A tryptophan sits on a strand of ribosomal protein bS18-alanine N-acetyltransferase from Eubacterium, at a site it shares with several acidic side chains and a tyrosine-bearing loop. This enzyme is the target for an 88-residue minibinder.

Target sequence: MNSRKMMPQDAGALNKLCEACGLSPWSEESFLGEVDNPVAQYIVLEEAGEILGFAGIWCVVDEAQVMNIGVAPRGQGRGLGKQLMKALMAEGRSHSCVVMTLEVKAGNTRAISLYEGLGFERNGLRKDYYPDHSDGILMIKSLVEEADTHE

Starting binder: MRLRRLVERFAERYPEYSGLRFVDDDDGRPVAVVSPPDGSDPELPRSFRRLAEVEDELSDEHLERHFQRVVHRHLGPPESERDRLPLQ

Modelled complex:
Amino acid sequence: MNSRKMMPQDAGALNKLCEACGLSPWSEESFLGEVDNPVAQYIVLEEAGEILGFAGIWCVVDEAQVMNIGVAPRGQGRGLGKQLMKALMAEGRSHSCVVMTLEVKAGNTRAISLYEGLGFERNGLRKDYYPDHSDGILMIKSLVEEADTHE
Amino acid sequence: MRLRRLVERFAERYPEYSGLRFVDDDDGRPVAVVSPPDGSDPELPRSFRRLAEVEDELSDEHLERHFQRVVHRHLGPPESERDRLPLQ
């Protein structure tokens, strides 16, 4: 499994990956726009020339905002979501971010469990947040490790 | 200032954002706030301040997308824009 930065030529494969996952599909143009975004950092997980997962953040001053994360069906059940999130945390730290934030559908109990296991905490509820009118949960994690021992 | 124009334009265009204001805080720093009744979210001014710091590095398109995410996160998307958010 190889971890690398997203490249413009990945846009087509990433569009297909989103469709296969049943996610709201990002267009190729949307992925290309993120390549040109100076605060965006996107990574892909690759195995034998096939992209099995991707994730990205916006590093805005001291906050790393998770923008998207997806794992292809054939890559699911292998811990790639956790691997991607850990890679995003490392990327955020390398850009001097001290906090990471995300939104997740309130009914996505598997993703919420993953994020809580990584030290994210619920930090708000936004009713009727997604296009299908489902609620969103805002989650936050400190990227500053020393503070975790003084709680 | 490009963020001031976005705040004004969004407050005019979307009824859901009509209370959105571009003001200076007590320290003279520019922030976006929502004036009454629900304008007390302290995270909105912080998020706006972060955008102001990177405004000059972003294209008009990227700045607007970042601004949209900030207001959507704090105020919810406007009904007319629900299907147009490509980032999650």

All structures and binding effects here come from computation, not experiment. Mutations are always in the binder, and each variant is built on and compared with the running best, initially the starting binder.

Problem: What is the expected affinity change for E53K+R73E+L87Y?

Solution: A large decrease, with no reliable binding pose. R73, on the binder's third helix, forms salt bridges with target E63 and E103, so a glutamate there probably meets repulsion. E53 and L87, which lie against target V61 and M67 respectively, may share the blame.

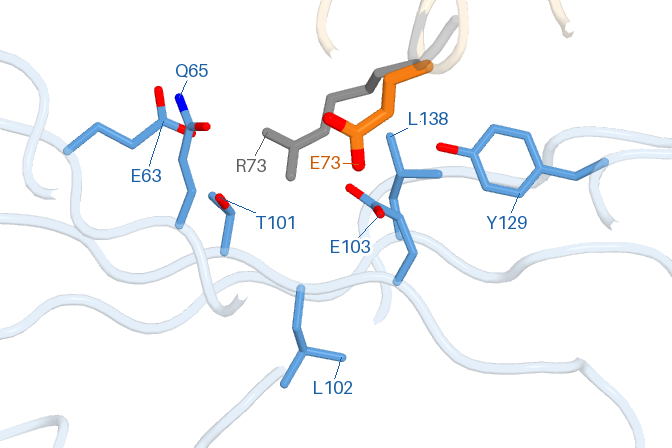
R73E laid onto the earlier pose near target E63 and E103, with the old side chain gray, the new one orange and target residues blue. Throughout, dashed lines are the polar contacts of just the one model drawn; the text counts only contacts that most of the models share.

Problem: Is R73H+Q88H predicted to improve or worsen binding?

Solution: To worsen it greatly, leaving the pose uncertain. The binder's terminal Q88 only brushes the target, so suspicion falls on R73H. Histidine is shorter and mostly uncharged, a poor substitute between two glutamates.

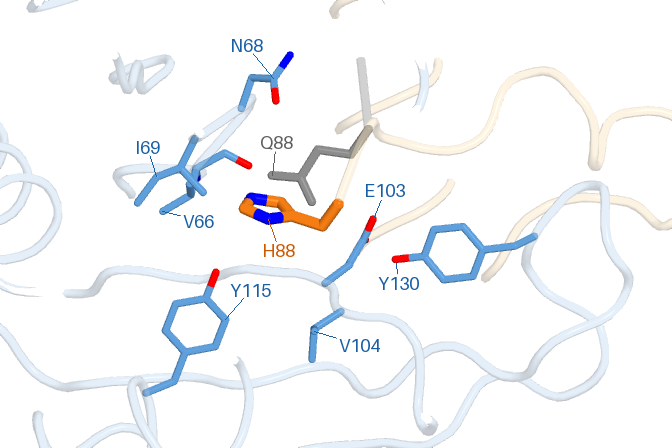
Q88H with target N68, I69 and Y130.

Problem: Would R82L+P86G+L87G be expected to disrupt binding?

Solution: Yes, severely, and no convincing complex emerges. In the binder's tail, R82 pairs with target D128, P86 rests on target W26, and L87 meets target M67. Leucine cannot form that salt bridge, and the glycines likely trade nonpolar contact for flexibility.

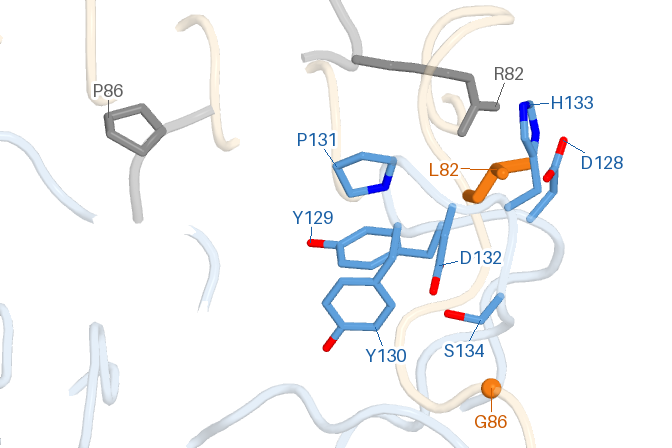
R82L and P86G laid onto the earlier pose near target D128, Y130 and H133.

Problem: What affinity change is predicted for F22V+E57R+R84F?

Solution: An increase, making this the running best. On the binder's second helix, E57 only grazes target P38, whereas R57 hydrogen-bonds to its backbone, something a glutamate cannot offer a carbonyl. Binder positions 22 and 84 make no lasting contact before or after. The new bond is a plausible cause, though no mutation is tested alone.

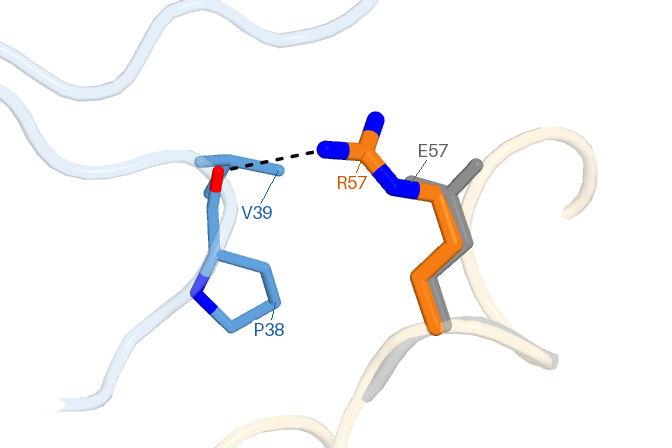
E57R with target P38 and V39.

Problem: Does H66Y+H74N improve or worsen predicted binding?

Solution: Neither; it looks neutral, and the running best stands. H66, on the binder's third helix, hydrogen-bonds to target N37 and leans on target W58. Tyrosine keeps W58, adds V60 and bonds to Q65 instead, apparently a fair exchange between polar rings. H74N gives up only a faint touch on target R126.

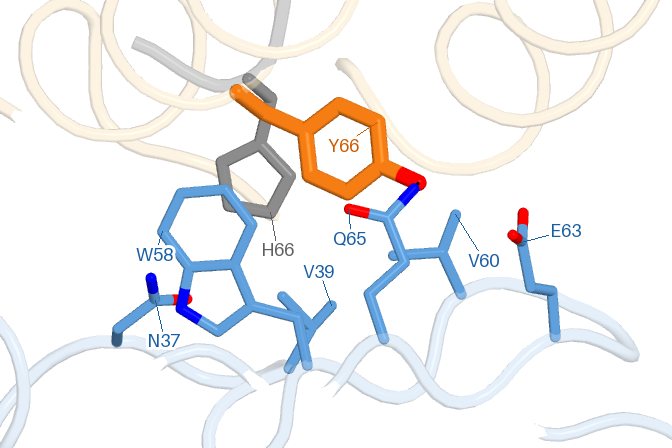
H66Y with target N37, W58, V60 and Q65.

Problem: Would R46N+R65Y disrupt binding in the model?

Solution: Yes, badly enough that the binder cannot be placed reliably. Binder R46 has no regular partner, but R65 on the third helix forms a salt bridge with target E34. Losing that charge is the likelier cause.

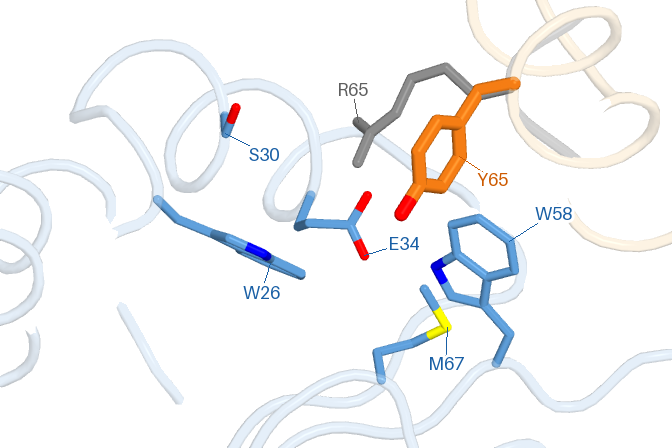
R65Y laid onto the earlier pose near target E34 and W58.

Problem: What is the expected affinity change for R57E+H66N?

Solution: A large decrease, without a trustworthy pose. The reversion removes the arginine that bonds to target P38, and asparagine has no ring to set against target W58. The starting binder tolerates E57, which hints that H66N matters.

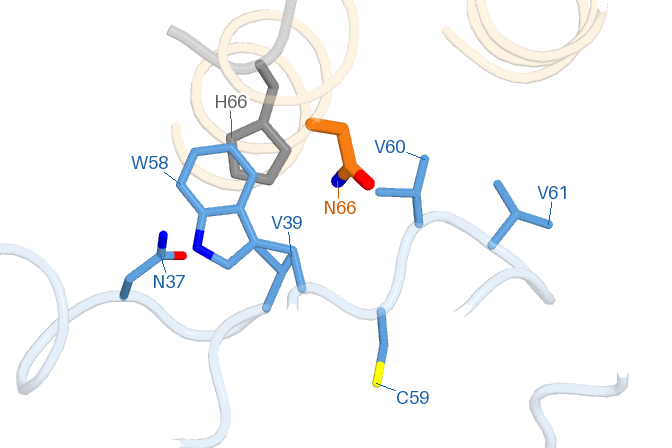
H66N with target N37 and W58.

Problem: Is R50H+H66I+P86F predicted to help or hurt binding?

Solution: To hurt it greatly. R50, on the binder's second helix, forms salt bridges with target D62 and E63; histidine keeps only the contact with target V61. I66 retains target W58 but cannot bond to N37, and binder R57 loses its bond too. F86 reaches target W58 and M67, and binder R46 picks up target E63, but the polar losses seem to dominate.

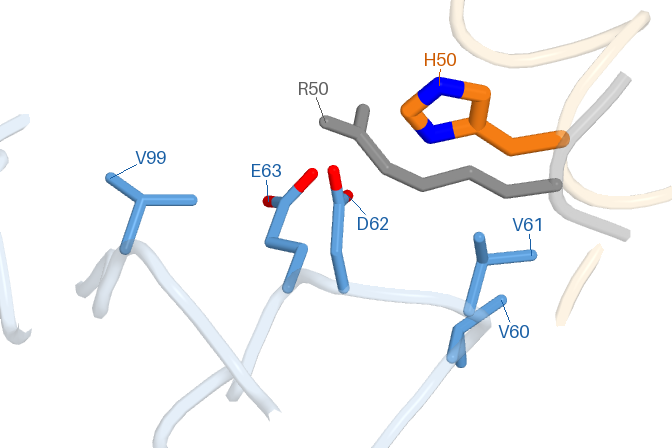
R50H with target V61, D62 and E63.

Problem: Would E53Q+H62Y+R73A be expected to disrupt binding?

Solution: Yes, severely, with no dependable pose. Alanine cannot supply R73's salt bridges or its hydrogen bond to target T101. Tyrosine may also be too large for binder position 62, where histidine bonds to the backbone of target G33. The part played by E53Q, beside target V61, is unclear.

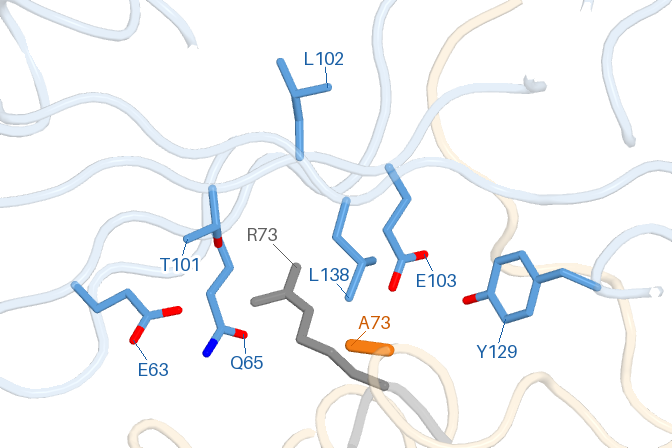
R73A with target E63, T101 and E103.

Problem: What affinity change is predicted for E53A+R69F?

Solution: An increase, and both mutations join the running best. R69, on the binder's third helix, lies along target W58 and M67, bonds to the V66 backbone and pairs with E103. Phenylalanine sacrifices those polar links but sits against W58, Q65 and M67, suggesting this patch suits a ring. A53 nearly lets go of target V61, yet shedding an acid near an acidic surface could also help.

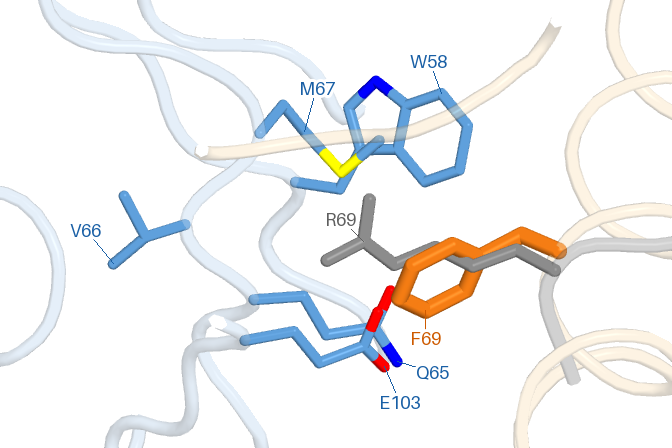
R69F with target W58, Q65 and M67.

Problem: Does R73N+E79N+R82Y improve or worsen predicted binding?

Solution: It worsens it sharply, and the pose becomes uncertain. Binder E79 merely skims target H133, but the two arginines pair with target E63, E103 and D128. Their neutral replacements probably leave those acids unsatisfied.

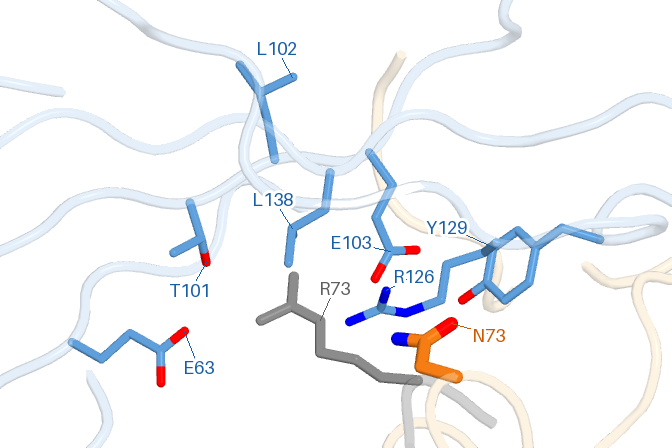
R73N laid onto the earlier pose near target E63, T101 and E103.

Problem: Would D24E+L51V+L87R disrupt binding in the model?

Solution: Yes, it weakens it. Binder L87 now nestles against target N68, I69 and L102, with a backbone bond to Y130. Arginine shifts to target V66, M67 and E103, perhaps because a charge fits leucine's greasy spot less well. Binder position 24 stays out of contact, and L51V loses a slight touch on target V60.

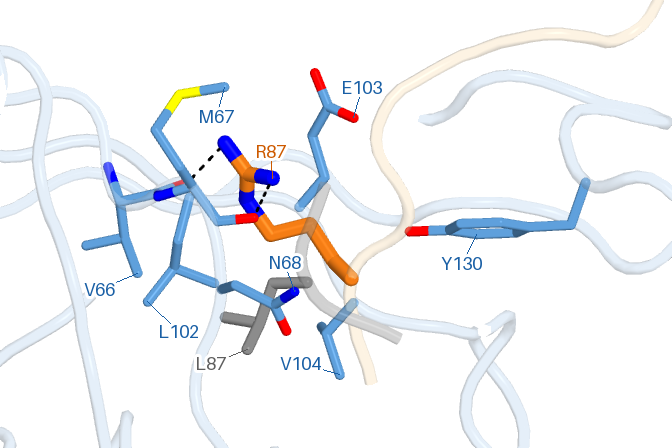
L87R with target V66, M67 and E103.

Problem: What is the expected affinity change for H66V+L87R?

Solution: A decrease. Binder V66 still meets target W58 but cannot hydrogen-bond to N37. R87 again leaves leucine's spot, this time for target S24, W26 and the M67 backbone, while binder Q88 slips off target L23. Either mutation could be responsible.

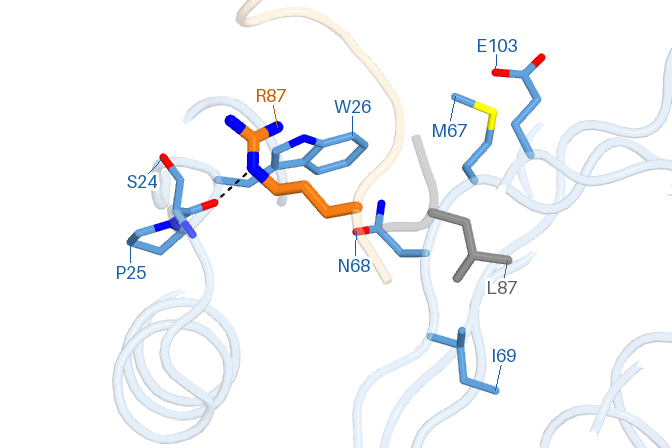
L87R with target S24, W26 and M67.

Problem: Is A32I+H66V+L87R predicted to improve or worsen binding?

Solution: To worsen it greatly, with no credible pose. Only A32I separates this from the previous variant, so it accounts for the further drop. A32, on the binder's second strand, has no stable target contact; the bulkier isoleucine may strain the binder's own fold.

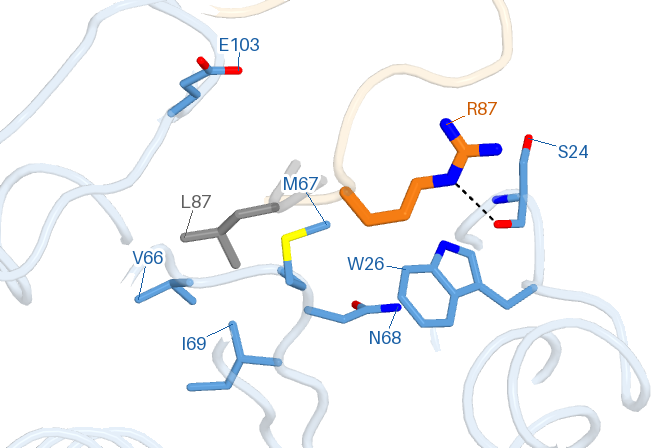
L87R with target S24, W26 and M67.

Problem: Would R57F+E79K+R82E be expected to disrupt binding?

Solution: Yes, it weakens it. F57 cannot hydrogen-bond to target P38 and hardly reaches it. Binder K79 and E82 both end up out of contact. R82E forfeits the salt bridge to target D128 and bonds to that loop's backbone, plausibly because like charges repel.

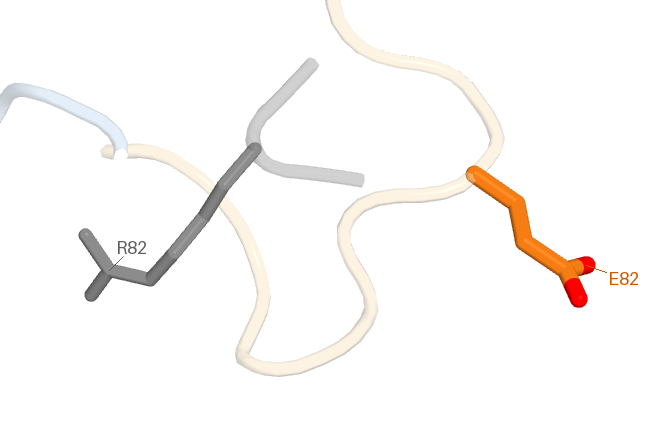
R82E, with the old binder laid onto the new pose and no target residue close enough to draw.

Problem: What affinity change is predicted for R73Q+R82I+Q88T?

Solution: A large decrease. Q73 keeps its backbone bond to target R126 but loses E63, E103 and T101, suggesting that polarity without charge is not enough. I82 disengages from the target. T88 trades target L23, Y130 and N108 for N68.

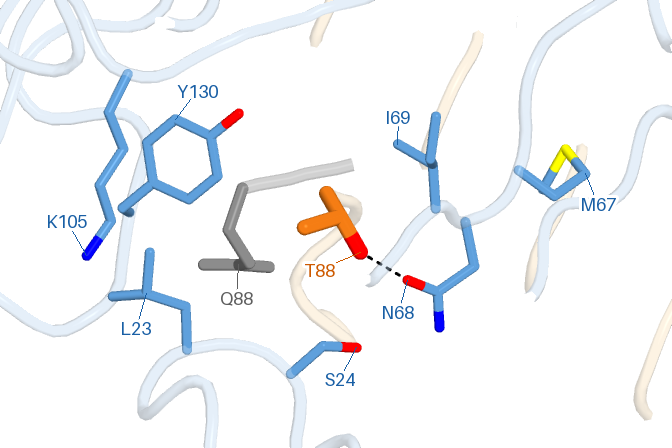
Q88T with target L23, N68 and Y130.

Problem: Does F69H+L87R improve or worsen predicted binding?

Solution: Neither; it comes out about even and is not kept. H69 preserves the ring's contacts with target W58, Q65 and M67 and adds hydrogen bonds to Q65 and E103. R87 makes only glancing contact. The new bonds may offset a weaker tail, or L87R may simply cost little.

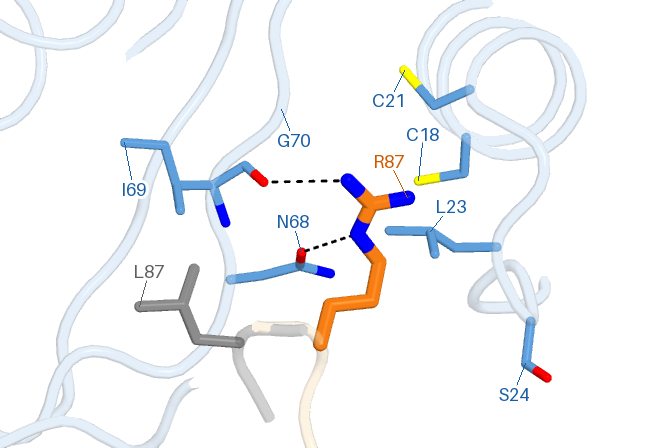
L87R with target N68 and I69.

The best design overall carries F22V+E53A+E57R+R69F+R84F. It is predicted to bind far better than the starting binder, with a confidently modelled interface.

Final binder: MRLRRLVERFAERYPEYSGLRVVDDDDGRPVAVVSPPDGSDPELPRSFRRLAAVEDRLSDEHLERHFQFVVHRHLGPPESERDFLPLQ

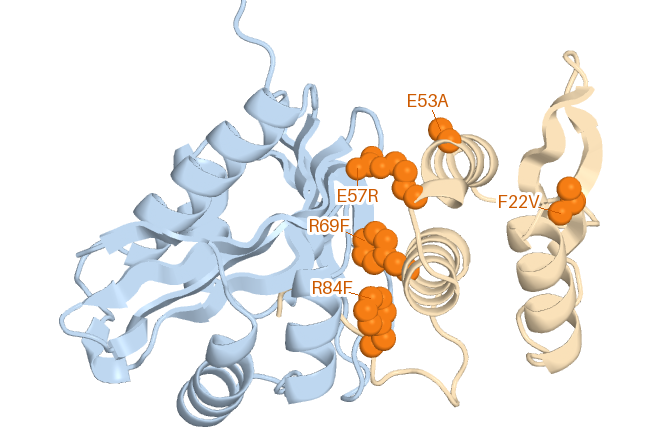
The final complex, with the target pale blue, the binder pale orange and side chains that differ from the start as orange spheres.

The predictions favor a binder that meets this target's acids with arginines: R73 for target E63 and E103, R50 for D62 and E63, R65 for E34, and R82 for D128. Every variant replacing one fares worse, though always alongside other mutations, and the evidence is fullest for R73.

Beside target W58, the predictions favor rings: phenylalanine or perhaps histidine at binder position 69, and a ring that can hydrogen-bond, histidine or tyrosine, at 66. Binder R57 and H62 supply hydrogen bonds to the target backbone at P38 and G33. In the tail, leucine at 87 suits target I69 and L102, although the case against arginine there is mixed.

The changes to avoid, on these predictions, are neutral or acidic replacements for the salt-bridging arginines that remain, ringless side chains at binder position 66, and extra bulk at 32.